Tuning an antibody against thioredoxin

The starting design is an antibody Fv whose heavy (VH) and light (VL) domains sit against a thioredoxin from Anaerolineae.

Target: MHNTLEFTSSNFQSQVLDSELPVLVDFGADWCPPCRMLEPIIEQIAGEYATQMRVGSFDVDTYPEIQERYGIMGLPTLILFQKGEPVRFMVGYQPRQRIESQIKPFLNPVPST

Starting design: VH: QVQLVQSGAEVKKPGSSVKVSCKASGGTPSGMIISWVRQAPGQGLEWMGWINLILGQTNYAQKFQGRVIITADESSNTAYMELNSLKSEDTAVYYCAKRLIILVKKKGKNVFEMKEIWGQGTMVTVSS VL: DIVLTQTPLSLPVSLGDQASISCRSSQSLVGSNGNTYLHWYLQKPGQSPKLLIYKASNRESGVPDRFSGSGSGTDFTLKISRVEAEDLGVYFCSQRLNFLTMTFGAGTKLELK

The predicted pose of the binder on its target:
């Protein structure tokens, strides 16, 4: 079972840019070994913060325009979006604790209803 | 809309440096790349390099490596291009440009469109 | 580096003529997604360059339909079906296959006979 969404050019506007929740996007490619190393970490984070944050992946090989849009030079790159704006860039493989420290300041409180 | 406004014309002596500014205003500056391109009088366009305004990462054309320094001030949405050890051959109009990759809905599909915004150009004259 | 060779360097025309400008790349400009990363610009006297055609054949918004781009791989053509006075200037092809670097052709001056 996957805790992450697949973001594409078709759903990026609605799922990332228009999201009420913060969105963590894992920009990567299948040929990228550090991207594969990061996947289980991103799945863990997605599961833990499911009510506070939307989490998914974006395949840059299929949609390379996204790299130009956000100036993504290296893979993997994590971008945290808030209200459609990138608020944090995390370039390269990073351990879970380091990723969490960067995203936590932007998380909304857990919804009361 | 996004606009790019550059600093004014400069006259420089050989061996000196010039620093041209490019301020982006209007719109949301997320994922912003600013490129620098120059054009000597009567000549074609030369790409010099680019900067990611948020990350500060740069990439320079080989011809300018070691002489060009591109920087950014995120708080003011301004990029700077500094060219050192000026020669008369560096007399040119210097442009900044931003490429916009826009998600739009066409015929019921979301597609990427491309637009570009160019600054007005900054004339730099290098003479003794 | 990818080298772009434009021909001709000067193209004298009469108003109403069809014009055709060629750009040849030293290597293929087709990305892994099948898109072609060749672009065309017009620079009118005293003005900044303006994008006309992106990804070989797509007109930027506001560009008249008398402009068309074609080609694939390494050989590209910009056509103007009926030249108007506002079309005079220098045309550049440009490539950005991997977004990290950018190159321009030498330019083709479209001028009255």
């Amino acid at each position: 079972m996957h805790n992450t969404l697949e973001f594409t050019s078709s759903n990026f506007q609605s799922q990332v840019l228009d999201s009420e929740l913060p969105v963590l996007v894992d920009f990567g490619a299948d040929w990228c070994p550090p991207c594969r190393m990061l996947e289980p970490i991103i799945e863990q984070i997605a599961g833990e913060y499911a009510t506070q944050m939307r989490v998914g992946s974006f395949d840059v090989d299929t949609y390379p325009e996204i790299q130009e849009r956000y100036g993504i030079m290296g893979l993997p790159t994590l971008i945290l979006f808030q209200k459609g704006e990138p608020v944090r860039f995390m370039v390269g493989y990073q351990p879970r604790q380091r990723i969490e420290s960067q995203i936590k300041p932007f998380l909304n409180p857990v919804p009361s209803t | 809309q996004v606009q790019l406004v550059q600093s004014g014309a400069e006259v420089k002596k050989p061996g000196s440096s010039v620093k041209v500014s490019c301020k982006a205003s209007g719109g949301t500056p997320s994922g912003m790349i600013i490129s620098w391109v120059r054009q000597a009088p009567g000549q074609g366009l030369e790409w010099m390099g680019w900067i990611n305004l948020i990350l500060g990462q740069t990439n320079y054309a080989q011809k300018f490596q070691g002489r060009v320094i591109i920087t950014a001030d995120e708080s003011s949405n301004t990029a700077y291009m500094e060219l050192n050890s000026l020669k008369s051959e560096d007399t040119a109009v210097y442009y900044c440009a931003k490429r916009l990759i826009i998600l739009v809905k066409k015929k019921g599909k979301n597609v990427f469109e491309m637009k570009e915004i160019w600054g007005q150009g900054t004339m730099v004259t290098v003479s003794s | 580096d990818i080298v772009l060779t434009q021909t001709p360097l000067s193209l004298p025309v009469s108003l109403g003529d069809q014009a055709s400008i060629s750009c040849r790349s030293s290597q293929s400009l087709v990305g892994s997604n099948g898109n072609t990363y060749l672009h065309w610009y017009l620079q009118k006297p005293g003005q900044s360059p303006k994008l006309l055609i992106y990804k070989a054949s797509n007109r930027e918004s506001g560009v008249p339909d008398r402009f068309s781009g074609s080609g694939s791989g390494t050989d590209f053509t910009l056509k103007i079906s009926r030249v108007e006075a506002e079309d005079l200037g220098v045309y550049f092809c440009s490539q950005r296959l991997n977004f990290l670097t950018m190159t321009f052709g030498a330019g083709t001056k479209l001028e009255l006979k």

The binder gathers around the target's P64–Y70 helix. VH R99 and VL R96 form salt bridges with target E68, and VL K55 forms one with target E65. Alongside, CDR-H2 covers the target's loop residues G71 and M73 and strand residue F89.

All structures and binding changes here are computed, not measured. Numbering runs sequentially along each chain. Binder residues carry VH or VL, and unlabelled residues belong to the target. Each variant is compared with the reference, the best design so far.

1. Problem: What does VH L55E do to binding? Solution: It sharply weakens predicted binding. The CDR-H2 leucine rests against F89, and the variant cannot be placed reliably. A charged carboxylate is probably a poor partner for that aromatic ring.

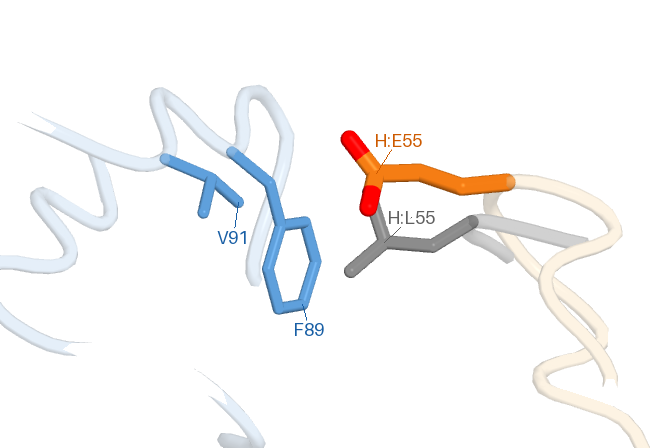
VH L55E overlaid on the earlier pose near F89 and V91, with the old side chain gray, the new one orange and target residues blue. Dashes in these pictures mark polar contacts in a single prediction; some don't hold up in repeat predictions, and the text doesn't count them.

2. Problem: Does VH Q57S improve recognition of the target? Solution: No, predicted recognition worsens. This CDR-H2 glutamine lies against M73. Serine may be too short to reach it, though the variant has no dependable pose to confirm that.

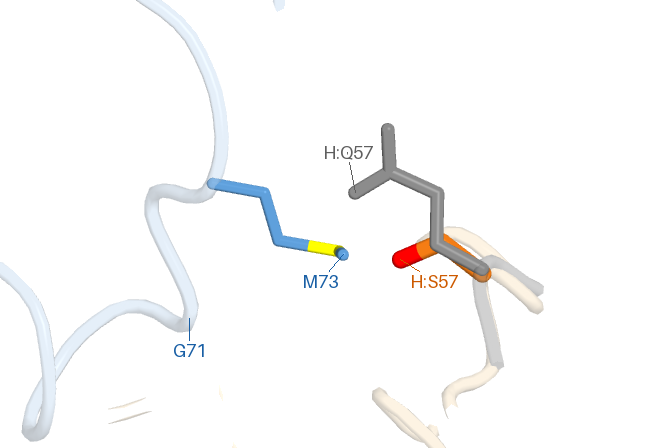
VH Q57S overlaid on the earlier pose near G71 and M73.

3. Problem: Would VH N52W make the binder better? Solution: Probably not; it looks far worse. The asparagine hydrogen-bonds to the G71 backbone. The new geometry is uncertain, but bulky tryptophan plausibly sacrifices that bond and crowds the target loop.

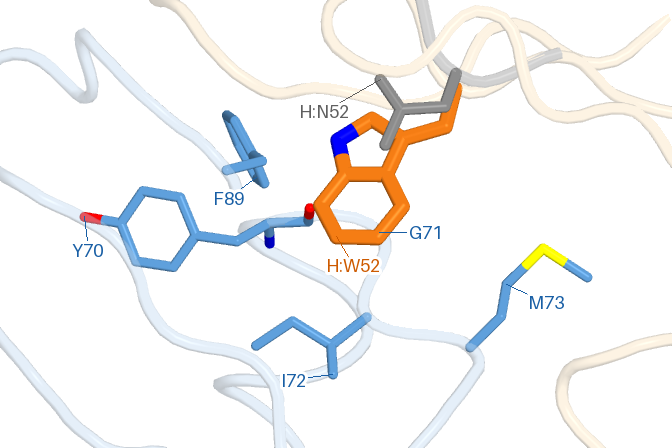
VH N52W overlaid on the earlier pose near Y70, G71, M73 and F89.

4. Problem: Does VH I54A gain or lose affinity? Solution: It loses predicted affinity. Isoleucine contacts F89, and trimming it to a methyl group probably leaves the ring less covered. The variant's own contacts are unresolved.

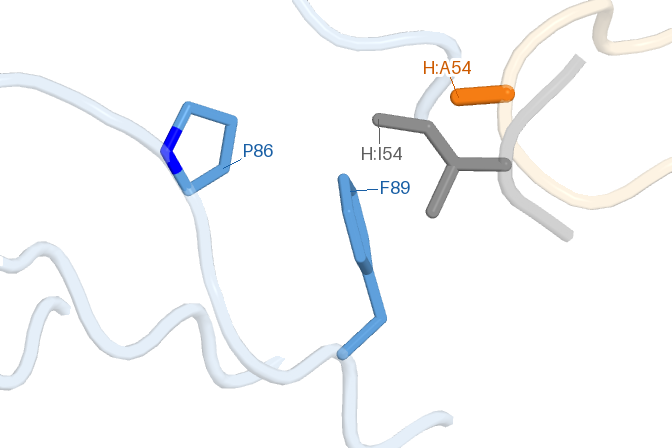
VH I54A beside P86 and F89.

5. Problem: With VH G31N, VH I33V and VH R99V, would the binder hold on more firmly? Solution: No, the predicted hold is much weaker. In the reference, VH G31 grazes E68 and R69, VH I33 touches G71, and VH R99 pairs with E68. No reliable pose emerges. Removing the salt bridge is a likely cost, but the three effects cannot be separated.

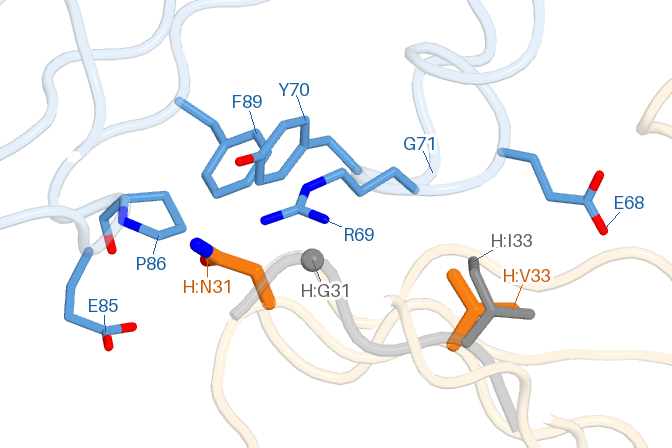
VH I33V and VH G31N overlaid on the earlier pose near E68, R69 and G71.

6. Problem: What does VH E116D do to binding? Solution: It strengthens predicted binding and joins the reference. Neither acid makes a lasting target contact from this CDR-H3 position, so the contacts do not explain the gain.

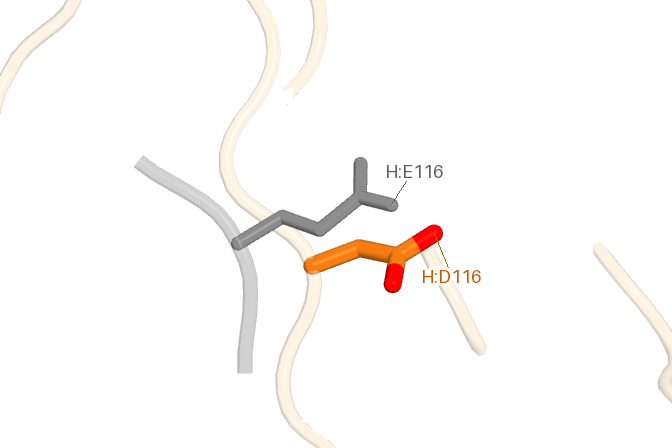
VH E116D, with no target residue close enough to draw.

7. Problem: Do VH M32I, VH I33S and VL L97K improve recognition? Solution: Yes, modelled recognition improves, and all three are kept. In CDR-H1, VH I32 reaches F89 as well as the Y70 that methionine touched. VH S33 gives up G71 and only brushes E68, while VL position 97 still has no steady contact. Elsewhere, VH W50 picks up G71 and VH N52 bonds to the Y70 backbone, although VH L103 leaves F12. Together, the mutations may seat the heavy chain more snugly.

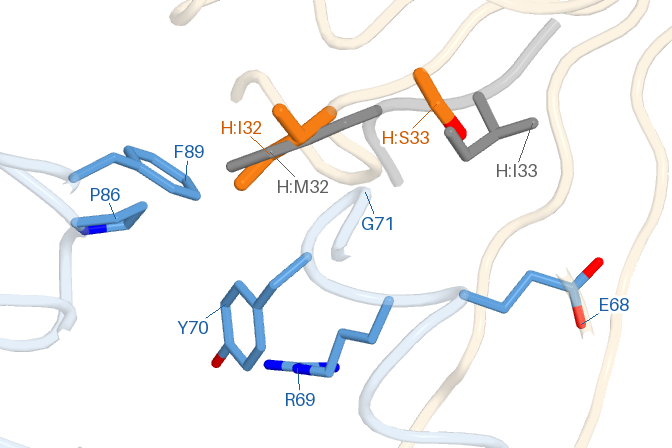
VH M32I and VH I33S near E68, Y70, G71 and F89.

8. Problem: Would VH S33M, VH I54V and VH L55K make the binder better? Solution: Probably not; it looks much worse, with no trustworthy pose. Methionine adds bulk where serine skimmed E68, and the other mutations alter two partners of F89. As with VH L55E, charge beside that ring may hurt, though it is not isolated here.

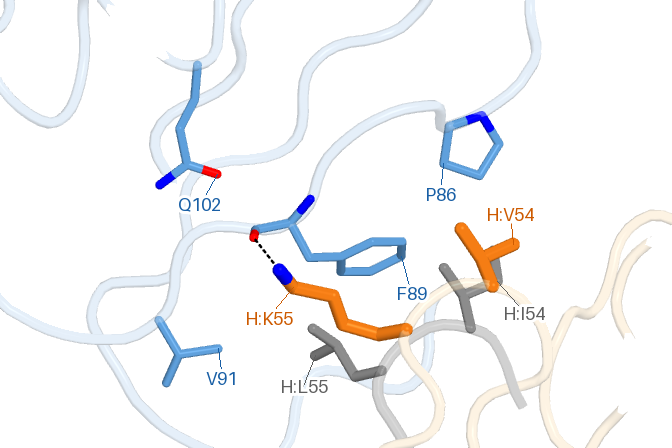
VH L55K and VH I54V near P86, F89 and V91.

9. Problem: Does pairing VH P29S with VH M114Y gain or lose affinity? Solution: It gains predicted affinity, and both carry forward. Proline only grazed E85, whereas serine lightly touches R69, Y70 and G84–P86. Tyrosine leans on E65, where methionine had no stable contact. VH I32 adds a backbone-to-backbone hydrogen bond with R69, and VH W50 and VL R96 gain packing against E68, while VH I101 loses it at E65 and E68. Either mutation could be responsible.

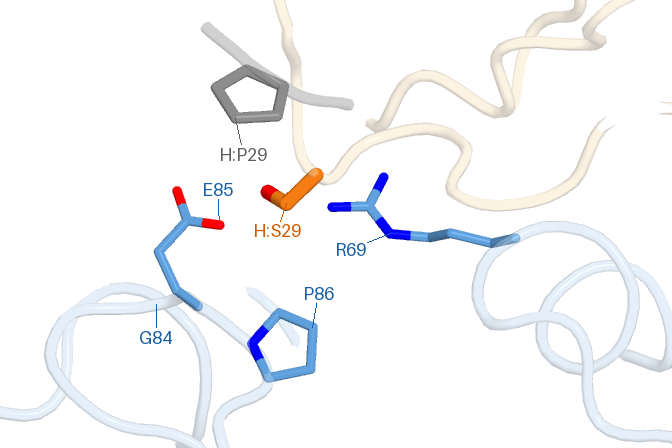
VH P29S near R69, G84, E85 and P86, with the old binder overlaid on the new pose.

10. Problem: With VH Q57Y and VH N110S, would the binder hold on more firmly? Solution: No, less firmly in the prediction. Tyrosine keeps M73 and adds V91. Serine, in CDR-H3, still touches S10 but drops the hydrogen bond to its backbone. VH N52 also loses its Y70 bond, so the added packing may not repay the lost polar contacts.

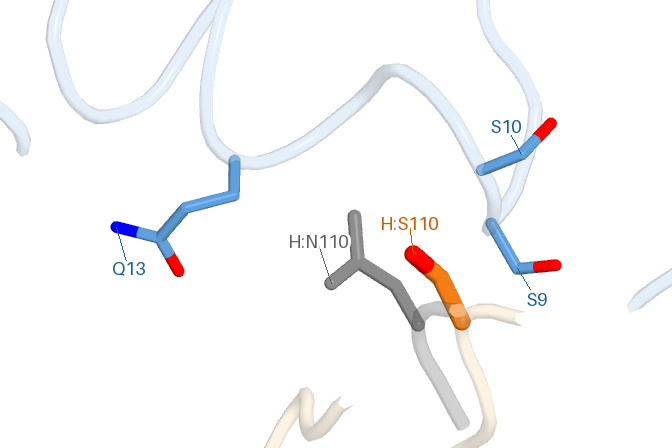
VH N110S near S9, S10 and Q13.

11. Problem: What does VH Q57Y alone do to binding? Solution: It weakens predicted binding, even with VH N110 intact. Tyrosine again adds V91 to M73, and in both variants VH W50 loses E68 and VH N52 loses its Y70 bond. The larger ring may unsettle its CDR-H2 neighbours.

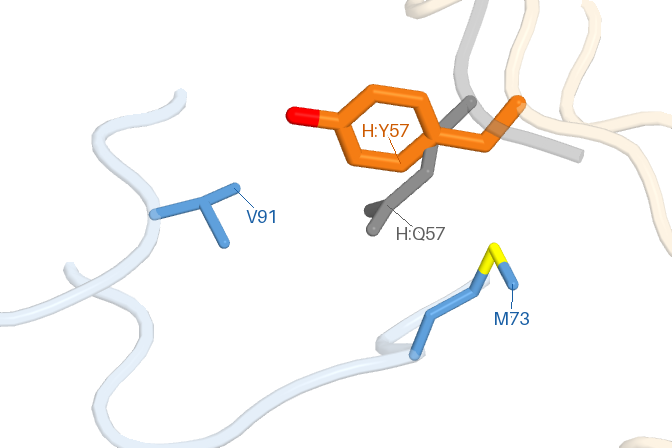
VH Q57Y beside M73 and V91.

12. Problem: Do VH R99K and VL N33H improve recognition? Solution: No, computed recognition worsens greatly. Lysine touches E68 but forms no salt bridge, suggesting that arginine's reach and forked tip matter beyond its charge. Histidine, in CDR-L1, hydrogen-bonds to T62 in place of asparagine's bond to that residue's backbone. The VH I32 bond to R69 and the VH Q57 contact with M73 also vanish. Blame cannot be assigned to one mutation.

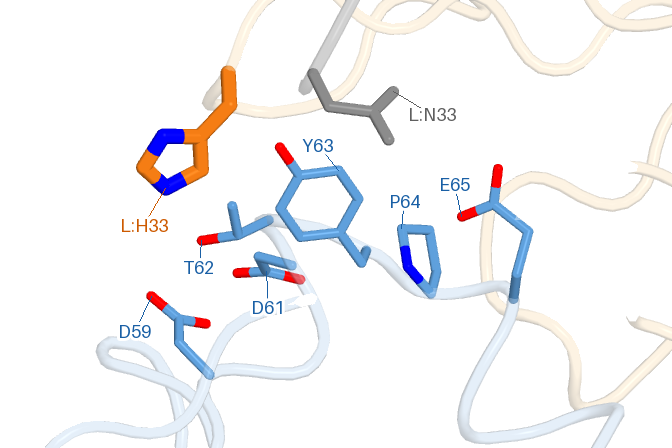
VL N33H near D61, T62 and P64.

13. Problem: Would VH I32L make the binder better? Solution: Probably, yes, and it becomes the reference. Leucine preserves the R69 backbone bond and the contacts with Y70 and F89, while VH I101 regains E68. Moving the side chain's branch outward may ease the fit against the two rings.

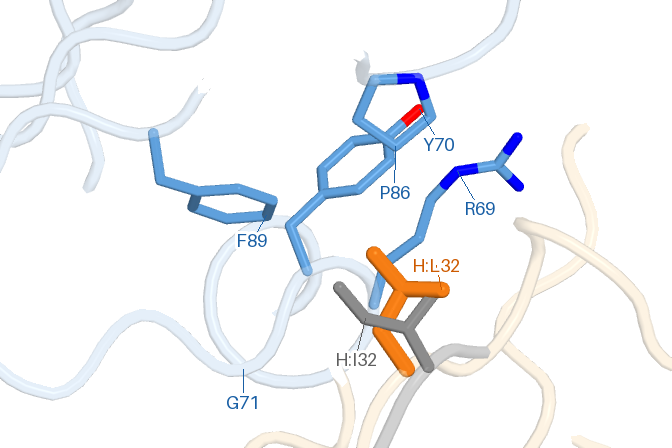
VH I32L near R69, Y70 and F89.

14. Problem: Does combining VH N52H, VH L55Q and VH I101F gain or lose affinity? Solution: It loses a great deal of predicted affinity. Histidine keeps only the Y70 bond of asparagine's two, glutamine puts a polar group against F89, and phenylalanine retains E68 and R69 but misses E65. Hydrogen bonds from VH L32 to R69 and VL N33 to T62 also go. Several losses may add up.

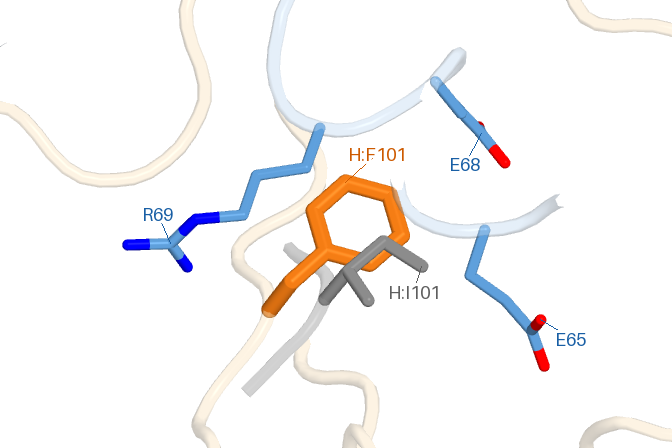
VH I101F near E65, E68 and R69.

15. Problem: With VH F112L, VL N33S and VL F99V, would the binder hold on more firmly? Solution: Yes, the predicted hold is firmer, and all three stay. In CDR-H3, leucine keeps E65 and trades Y63 and I66 for S9. Serine preserves the T62 backbone bond. In CDR-L3, valine keeps P64 and E68 and swaps E65 for Q67. VH L103 now meets R69, and VL N35 hydrogen-bonds to E65. The smaller side chains may let their neighbours settle around the helix.

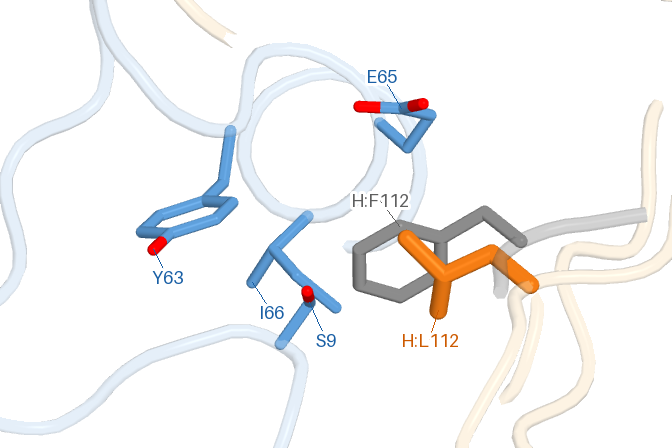
VH F112L near S9, Y63, E65 and I66.

That last variant is the best overall, with a confidently modelled interface and far better predicted binding than the start. It carries VH P29S, VH M32L, VH I33S, VH F112L, VH M114Y, VH E116D, VL N33S, VL L97K and VL F99V.

Final design: VH: QVQLVQSGAEVKKPGSSVKVSCKASGGTSSGLSISWVRQAPGQGLEWMGWINLILGQTNYAQKFQGRVIITADESSNTAYMELNSLKSEDTAVYYCAKRLIILVKKKGKNVLEYKDIWGQGTMVTVSS VL: DIVLTQTPLSLPVSLGDQASISCRSSQSLVGSSGNTYLHWYLQKPGQSPKLLIYKASNRESGVPDRFSGSGSGTDFTLKISRVEAEDLGVYFCSQRKNVLTMTFGAGTKLELK

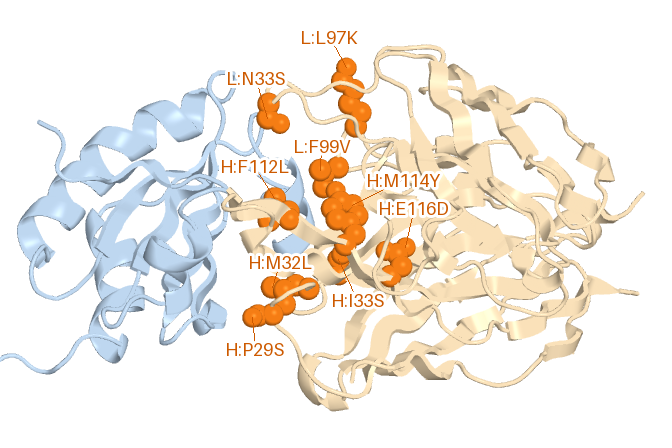
The final complex, with the target pale blue, the binder pale orange and side chains changed from the start as orange spheres.

What does this thioredoxin want from a binder? On its helix, the predictions favor positive partners for the acids: arginines at VH 99 and VL 96 for E68, and lysine at VL 55 for E65. Around them, VH I101, VH L112, VH Y114 and VL V99 supply packing, while VL N35 and VL Y37 hydrogen-bond to E65.

At F89, they favor aliphatic side chains, namely VH L32, VH I54 and VH L55, with VH W50 and VL L100 covering nearby M73. Exposed target backbone suits compact polar residues such as VH N52, VH N110 and VL S33.

The predictions argue against an acid at VH 55, alanine at VH 54, tryptophan at VH 52, and serine or tyrosine in place of VH Q57. Replacing VH R99 or putting other polar residues at VH 55 also looks risky, though that evidence comes only from combined mutations.